Biochemist: Which surface does this nanobody cover on the IDEAL domain-containing protein from Bacillaceae?

The target sequence is MMINLYAQWCVNHEIDAVKLYKQAYPSQQDNELLVSIIDDTEKNSLQVNTDTLLQVLQLFGNDDLAFEVSQAALKQK

The starting nanobody, numbered sequentially along its chain, is QVQLVEYGGGSVQAGGYLRLSCVASGSISSLDVMGWYRQAPGKERELVASITSSGLTLYADSVKGRFTISRDNAKNTVYLQMNSLKPEDTAVYYCAAAEENGPLDYYWGQGTQVTVSS

In silico complex, binder last:
Amino acid sequence: MMINLYAQWCVNHEIDAVKLYKQAYPSQQDNELLVSIIDDTEKNSLQVNTDTLLQVLQLFGNDDLAFEVSQAALKQK
Amino acid sequence: QVQLVEYGGGSVQAGGYLRLSCVASGSISSLDVMGWYRQAPGKERELVASITSSGLTLYADSVKGRFTISRDNAKNTVYLQMNSLKPEDTAVYYCAAAEENGPLDYYWGQGTQVTVSS
């Protein structure tokens, strides 16, 4: 459930979810579940506020991903 | 249109402290997240701390326990209290903010220099 929300947020904001996830967890193997979820995610089929995503990520102990999400939300393109 | 102006930079010795402020003006009602980046010479900008509209805070590992971000919604101001400063904290510090539309719309201030000498 958390990873679906993360994937939706990334797709809605045109952010590379796999790259961002790898930045948060560089020692993990490729996340095949994440890739399949991204492939099935339609842009803007669900609106996800950045604040909401950050709250959910922290609730489930994903502080490293929450930091990367916040950085991406503020990073100049 | 949002304008961000940083204040409070300067030079201090290691172990010292500074407090930065960032005043936002203009069409600020749609800002969802605000924060501070820093950029040392020859380095990429890196996020230091962020705070959301609900008050959720996040910190880079390099500053946890030393820096505190806060906001005063009545003054549209975000603060960064920097304690136990190290020479590695020397950088230009930029206030940043993002709206919740789109692709993310974001704004940056002009930056303020922080110099920490050993």
């Amino acid at each position: 459930m958390m990873i679906n929300l993360y994937a939706q947020w990334c797709v809605n904001h045109e952010i590379d979810a796999v790259k961002l996830y790898k930045q948060a967890y560089p020692s993990q193997q490729d996340n095949e579940l994440l890739v399949s979820i991204i492939d099935d995610t339609e842009k803007n089929s669900l609106q996800v506020n950045t604040d909401t995503l950050l709250q959910v990520l922290q609730l489930f102990g994903n502080d490293d991903l929450a930091f990367e999400v916040s950085q991406a939300a503020l990073k100049q393109k | 249109q949002v304008q961000l102006v940083e204040y409070g930079g300067g030079s201090v010795q290691a172990g010292g402290y500074l407090r930065l402020s960032c005043v936002a003006s203009g069409s600020i009602s749609s800002l969802d997240v605000m924060g501070w980046y820093r950029q040392a010479p020859g380095k990429e900008r890196e996020l230091v701390a962020s705070i959301t509209s609900s008050g959720l805070t996040l910190y880079a590992d390099s500053v946890k326990g030393r820096f505190t971000i806060s906001r005063d919604n009545a003054k549209n101001t975000v603060y960064l209290q920097m304690n136990s400063l190290k020479p590695e904290d020397t950088a230009v510090y930029y206030c940043a903010a993002a709206e919740e539309n789109g692709p993310l719309d974001y704004y940056w201030g002009q930056g303020t220099q922080v110099t920490v000498s050993s």

Structural biologist: A mostly helical face, where hydrophobic L54, F67 and L74 lie among polar residues such as T50, D51 and Q58. All structures and outcomes here come from computation, with nothing measured experimentally. Each trial is compared with the template, the best design so far.

Biochemist: What do V33T/E100I/G102D do, in the binder's CDR1 and CDR3?

Structural biologist: Predicted affinity is far lower. Originally V33 rests against target L74 and E100 against target N49, while G102 hardly reaches the surface. The variant cannot be placed reliably, so the cause is unclear.

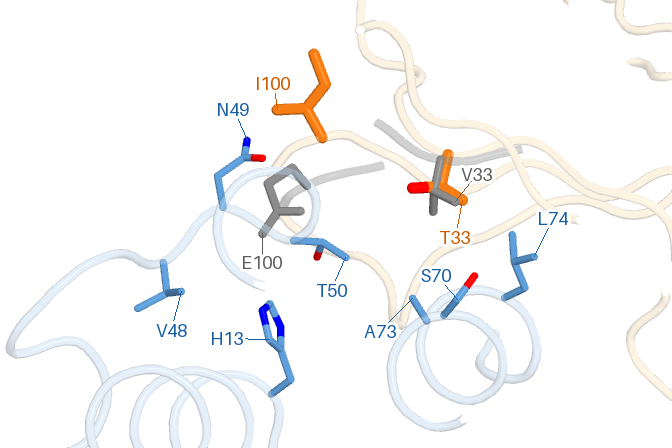
V33T/E100I near target N49 and L74, with old side chains gray, new ones orange and target residues blue. Each close-up shows one of several predicted models, with close polar atoms joined by dashes; some don't hold up in repeat predictions, and the text doesn't count them.

Biochemist: And S50R/E100D/L104R, in CDR2 and CDR3?

Structural biologist: They are predicted to be neutral. R50 keeps the hydrogen bond to target S70 and adds one to Q58, and D100 bonds to target T50. However, R104 gives up leucine's packing against target W9, H13 and A73, perhaps cancelling those gains.

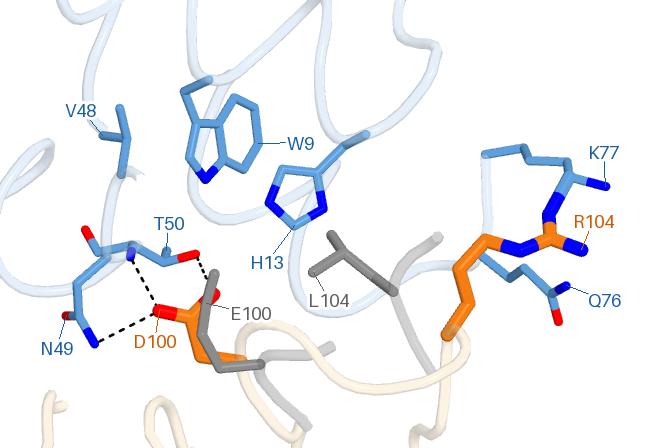
E100D/L104R with target W9, H13, T50 and K77.

Biochemist: What about L56N/E100I/L104T?

Structural biologist: They score level with the template. N56 trades packing on target L54 and Q58 for a hydrogen bond to Q58, while I100 and T104 make little contact. Since E100I is tolerated here, V33T or G102D probably explains the earlier loss.

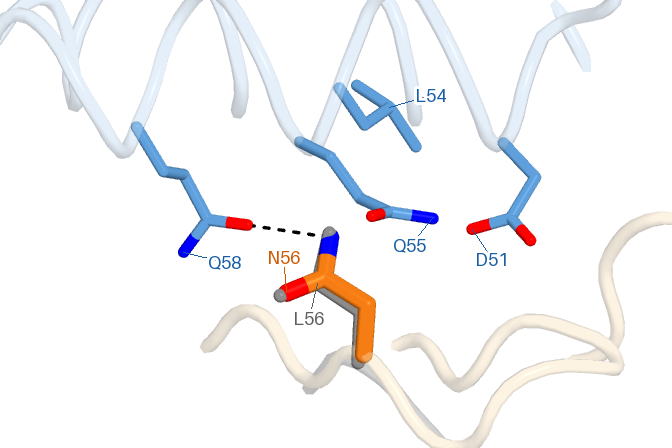
L56N beside target L54, Q55 and Q58.

Biochemist: How does T52K/L58Y fare in CDR2?

Structural biologist: It comes out far behind in the prediction, without a dependable binding mode. T52 normally bonds to target D51, and L58 lies against target L54, Q58 and A66. Lysine would complement the aspartate's charge, but either larger side chain may fit poorly.

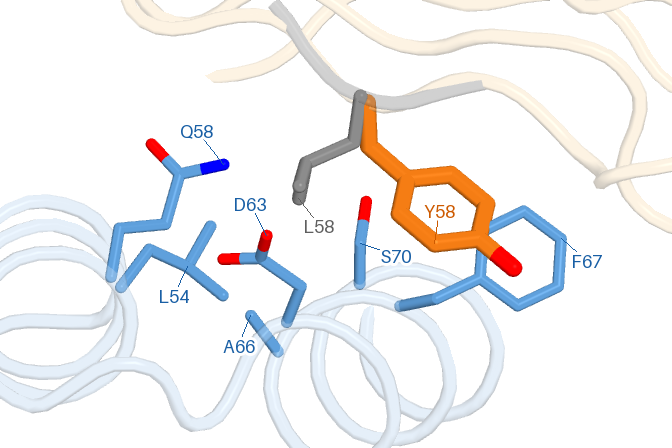
L58Y overlaid on the template's pose, near target L54, Q58 and A66.

Biochemist: And S53D/A97Y, in CDR2 and CDR3?

Structural biologist: Expected affinity hardly changes. Before and after, position 53 only grazes target D51 and position 97 target L74, which may be why the added charge and bulk are tolerated.

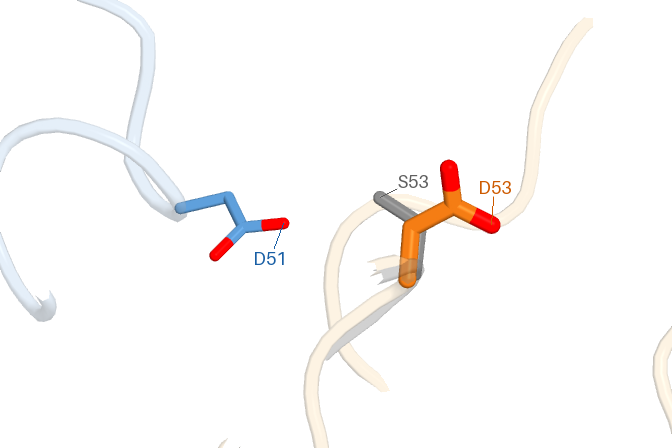
S53D beside target D51.

Biochemist: What happens with V33I/S50G/A96I, one in each CDR?

Structural biologist: They are expected to reduce affinity sharply, and no reliable complex emerges. V33 and A96 both touch target L74, so two isoleucines might crowd it. Glycine also removes the hydroxyl that bonds to target S70.

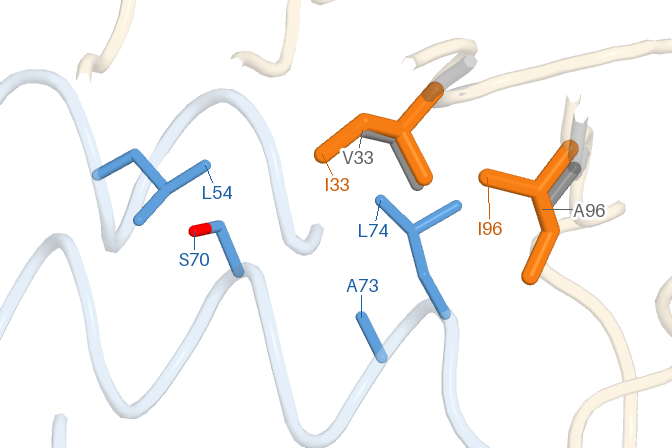
V33I/A96I near target S70, A73 and L74.

Biochemist: And Y59W/Y106T?

Structural biologist: The prediction is a tie. CDR2 position 59 stays at the fringe of target F67. In CDR3, T106 exchanges tyrosine's contact with target Q76 for packing on L74 and a bond to the A73 backbone, while binder A96 loses its hold on target L74.

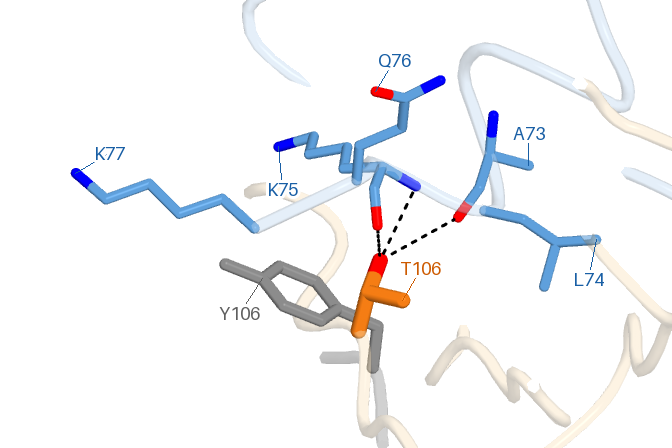
Y106T with target A73, L74 and Q76.

Biochemist: What about L104V/Y106Q in CDR3?

Structural biologist: Predicted affinity is higher, and this becomes the template. V104 loses leucine's packing, but Q106 lies along target L74 through K77 and bonds to the backbone of K75 and K77. An amide suits exposed loop backbone, which plausibly explains the gain. Binder S53 also picks up a bond to target D51.

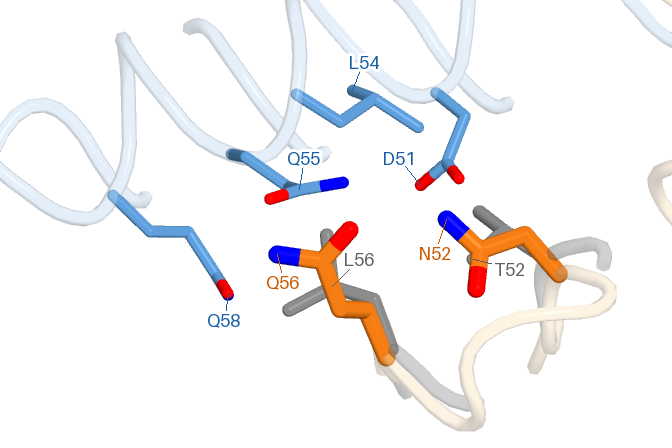
Biochemist: And T52N/L56Q/E100H, a trial that precedes L104V/Y106Q and is made on the starting design?

Structural biologist: It scores far below that design, with no trustworthy pose. The mutations replace the residues meeting target D51, the L54 patch and N49. Position 52 is shared with the T52K/L58Y loss, hinting that threonine matters there.

Biochemist: What about V33G/T52A/Y106D, which follows that trial, also on the starting design?

Structural biologist: It is predicted to be strongly deleterious, and its placement is uncertain. Glycine strips away the side chain covering target L74, alanine lacks the hydroxyl for target D51, and aspartate replaces the ring against target Q76. Any of these could contribute.

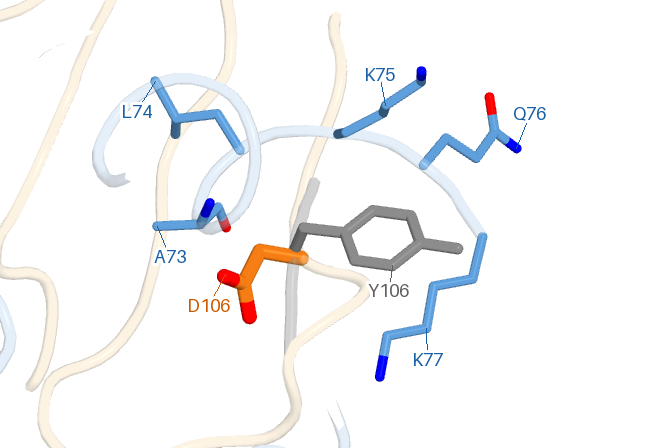
Y106D overlaid on the starting design's pose, near target L74, K75 and Q76.

Biochemist: That brings the order back to L104V/Y106Q. What carries forward?

Structural biologist: Just those two mutations, so the template now has V104 and Q106.

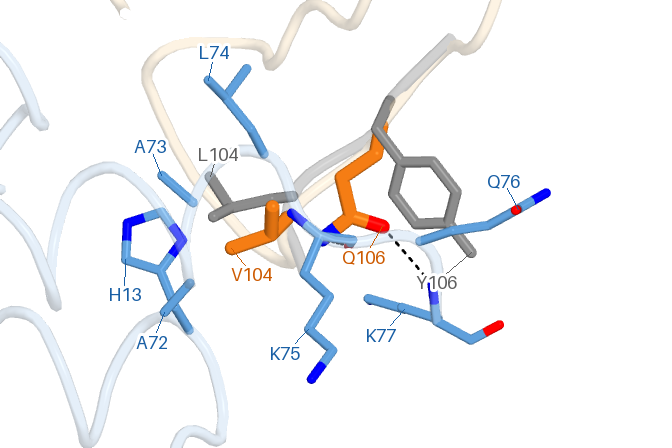
L104V/Y106Q with target H13 and L74 through K77.

Biochemist: What does S50Y/S54D do in CDR2?

Structural biologist: Predicted affinity falls steeply, with no convincing complex. S50 bonds to target S70, and S54 to target D51 and Q55. Aspartate could repel target D51, and tyrosine may be too bulky.

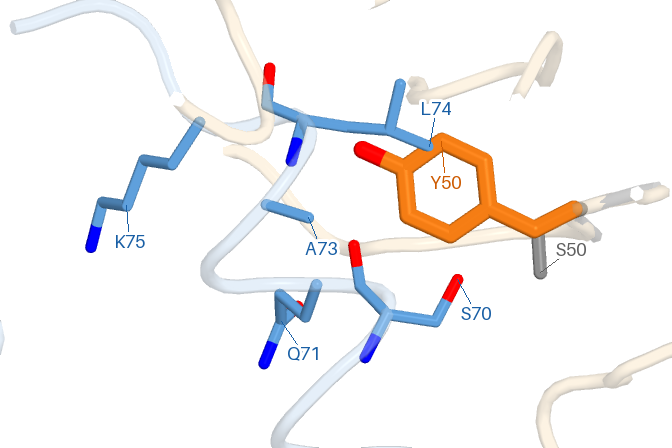
S50Y overlaid on the template's pose, near target S70, Q71 and L74.

Biochemist: And D32T/T52H, in CDR1 and CDR2?

Structural biologist: The pair scores far below the template and cannot be placed with confidence. D32 bonds to the backbone of target T50 and D51 despite the nearby like charge. Every trial replacing T52 has fared badly, though always alongside other mutations.

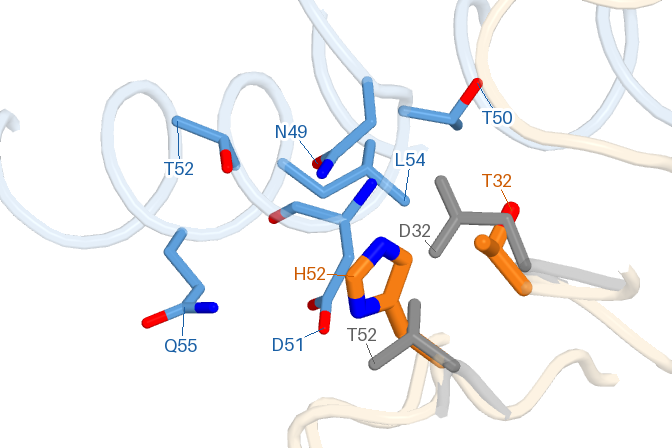
D32T/T52H overlaid on the template's pose, near target T50, D51 and L54.

Biochemist: How about S50P/T57N/L58F in CDR2?

Structural biologist: They are expected to enhance affinity, and all three join the template. P50 swaps a hydrogen bond for packing against target F67 and S70. F58 keeps leucine's contacts and reaches target D63, while N57 stays peripheral. Broader nonpolar coverage may help, as may new bonds from binder E100 to target T50.

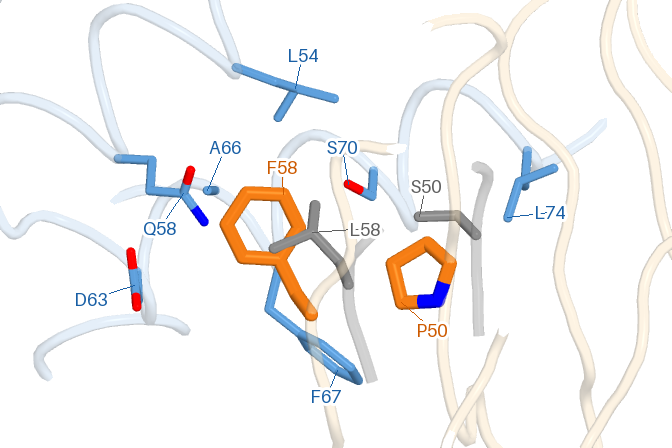
S50P/L58F with target D63, A66, F67 and S70.

Biochemist: And A98L/Q106G in CDR3?

Structural biologist: They come out far behind in the prediction. Position 98 shifts from target L74 to A73, and glycine forfeits glutamine's packing on target L74 and K75 and its bond to the L74 backbone. Releasing that stretch is a likely cost.

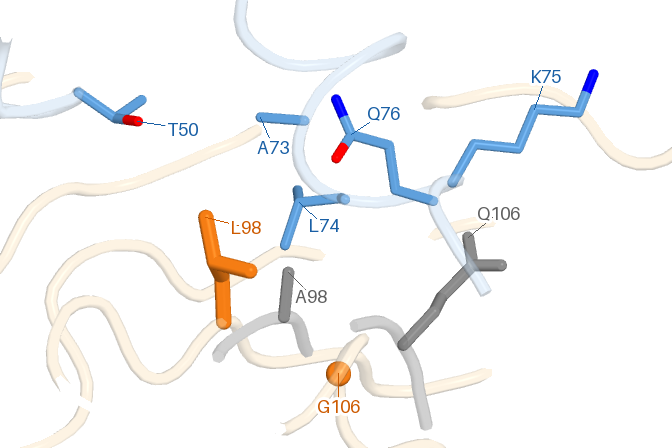
A98L/Q106G near target A73, L74 and K75.

Biochemist: What follows from L56I/F58Y/E100Y?

Structural biologist: Predicted affinity is lower. I56 keeps leucine's partners, and Y58 bonds to the backbone of target L54 and Q58 instead of packing there. Y100 rests on target N49 and loses glutamate's bonds to T50. That loss, or burying a hydroxyl at position 58, may be responsible.

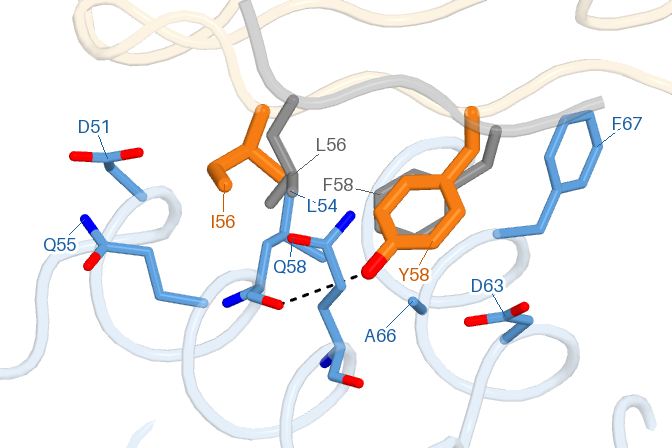
L56I/F58Y with target L54, Q55, Q58 and D63.

Biochemist: And E100D/V104L in CDR3?

Structural biologist: The pair is predicted to be beneficial and is carried forward. The shorter D100 retains the bonds to target T50 and packs against it too. Restored L104 reaches target H13 and A73, where valine has no steady contact. Either could supply the gain.

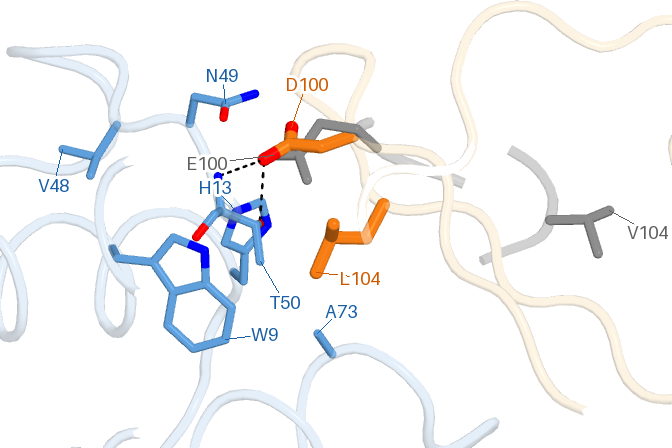
E100D/V104L with target H13, T50 and A73.

Biochemist: What about F58W/D100E?

Structural biologist: It scores about the same, so the template stays. W58 adds packing on target L54 and a bond to D63, and E100 bonds to target H13 as well as T50. But binder T52 and S54 lose their bonds to target D51, possibly offsetting this.

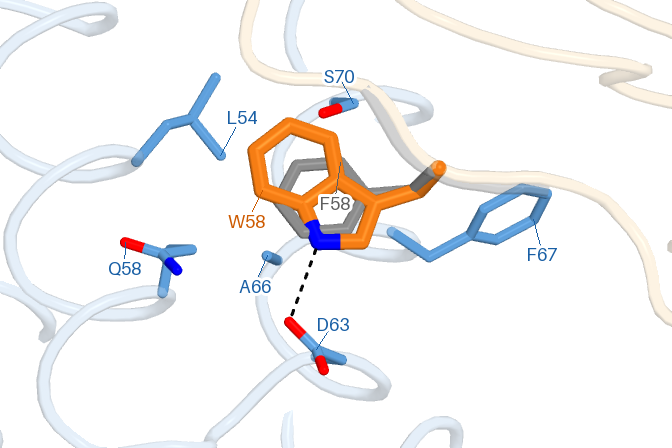
F58W near target L54, Q58, D63 and A66.

Biochemist: Which design is best overall?

Structural biologist: The one carrying S50P/T57N/L58F/E100D/Y106Q, whose predicted affinity is far above the start's.

Its sequence is QVQLVEYGGGSVQAGGYLRLSCVASGSISSLDVMGWYRQAPGKERELVAPITSSGLNFYADSVKGRFTISRDNAKNTVYLQMNSLKPEDTAVYYCAAAEDNGPLDQYWGQGTQVTVSS

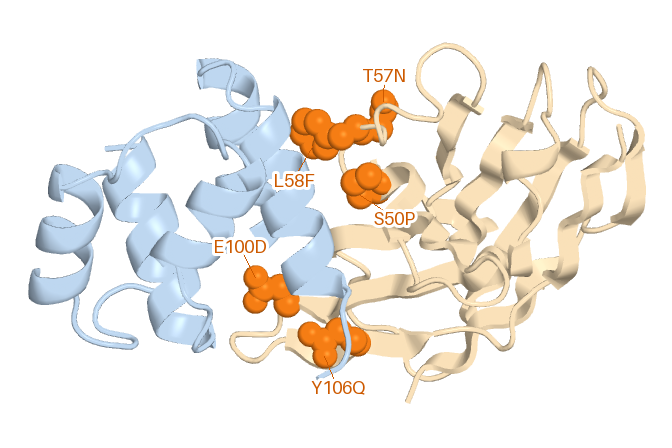
The final complex, with the target pale blue, the binder pale orange and side chains differing from the start as orange spheres.

Biochemist: So what does this target want from a binder?

Structural biologist: The predictions favor small hydroxyl side chains at binder positions 52 to 54 around target D51, and an acid at 100 bonding to target T50. They favor nonpolar cover of the helical face by binder P50, L56 and F58, backed by framework L47 and A60. Around target L74 and the following loop, they favor compact V33 and A96, framework Y37 and W108, and a backbone-bonding glutamine at 106, with binder L104 reaching target H13 and A73.

They argue against replacing binder V33 or T52, putting an acid at 54, or trimming 106 to glycine. Those mutations all come in combinations, so each warning remains an inference.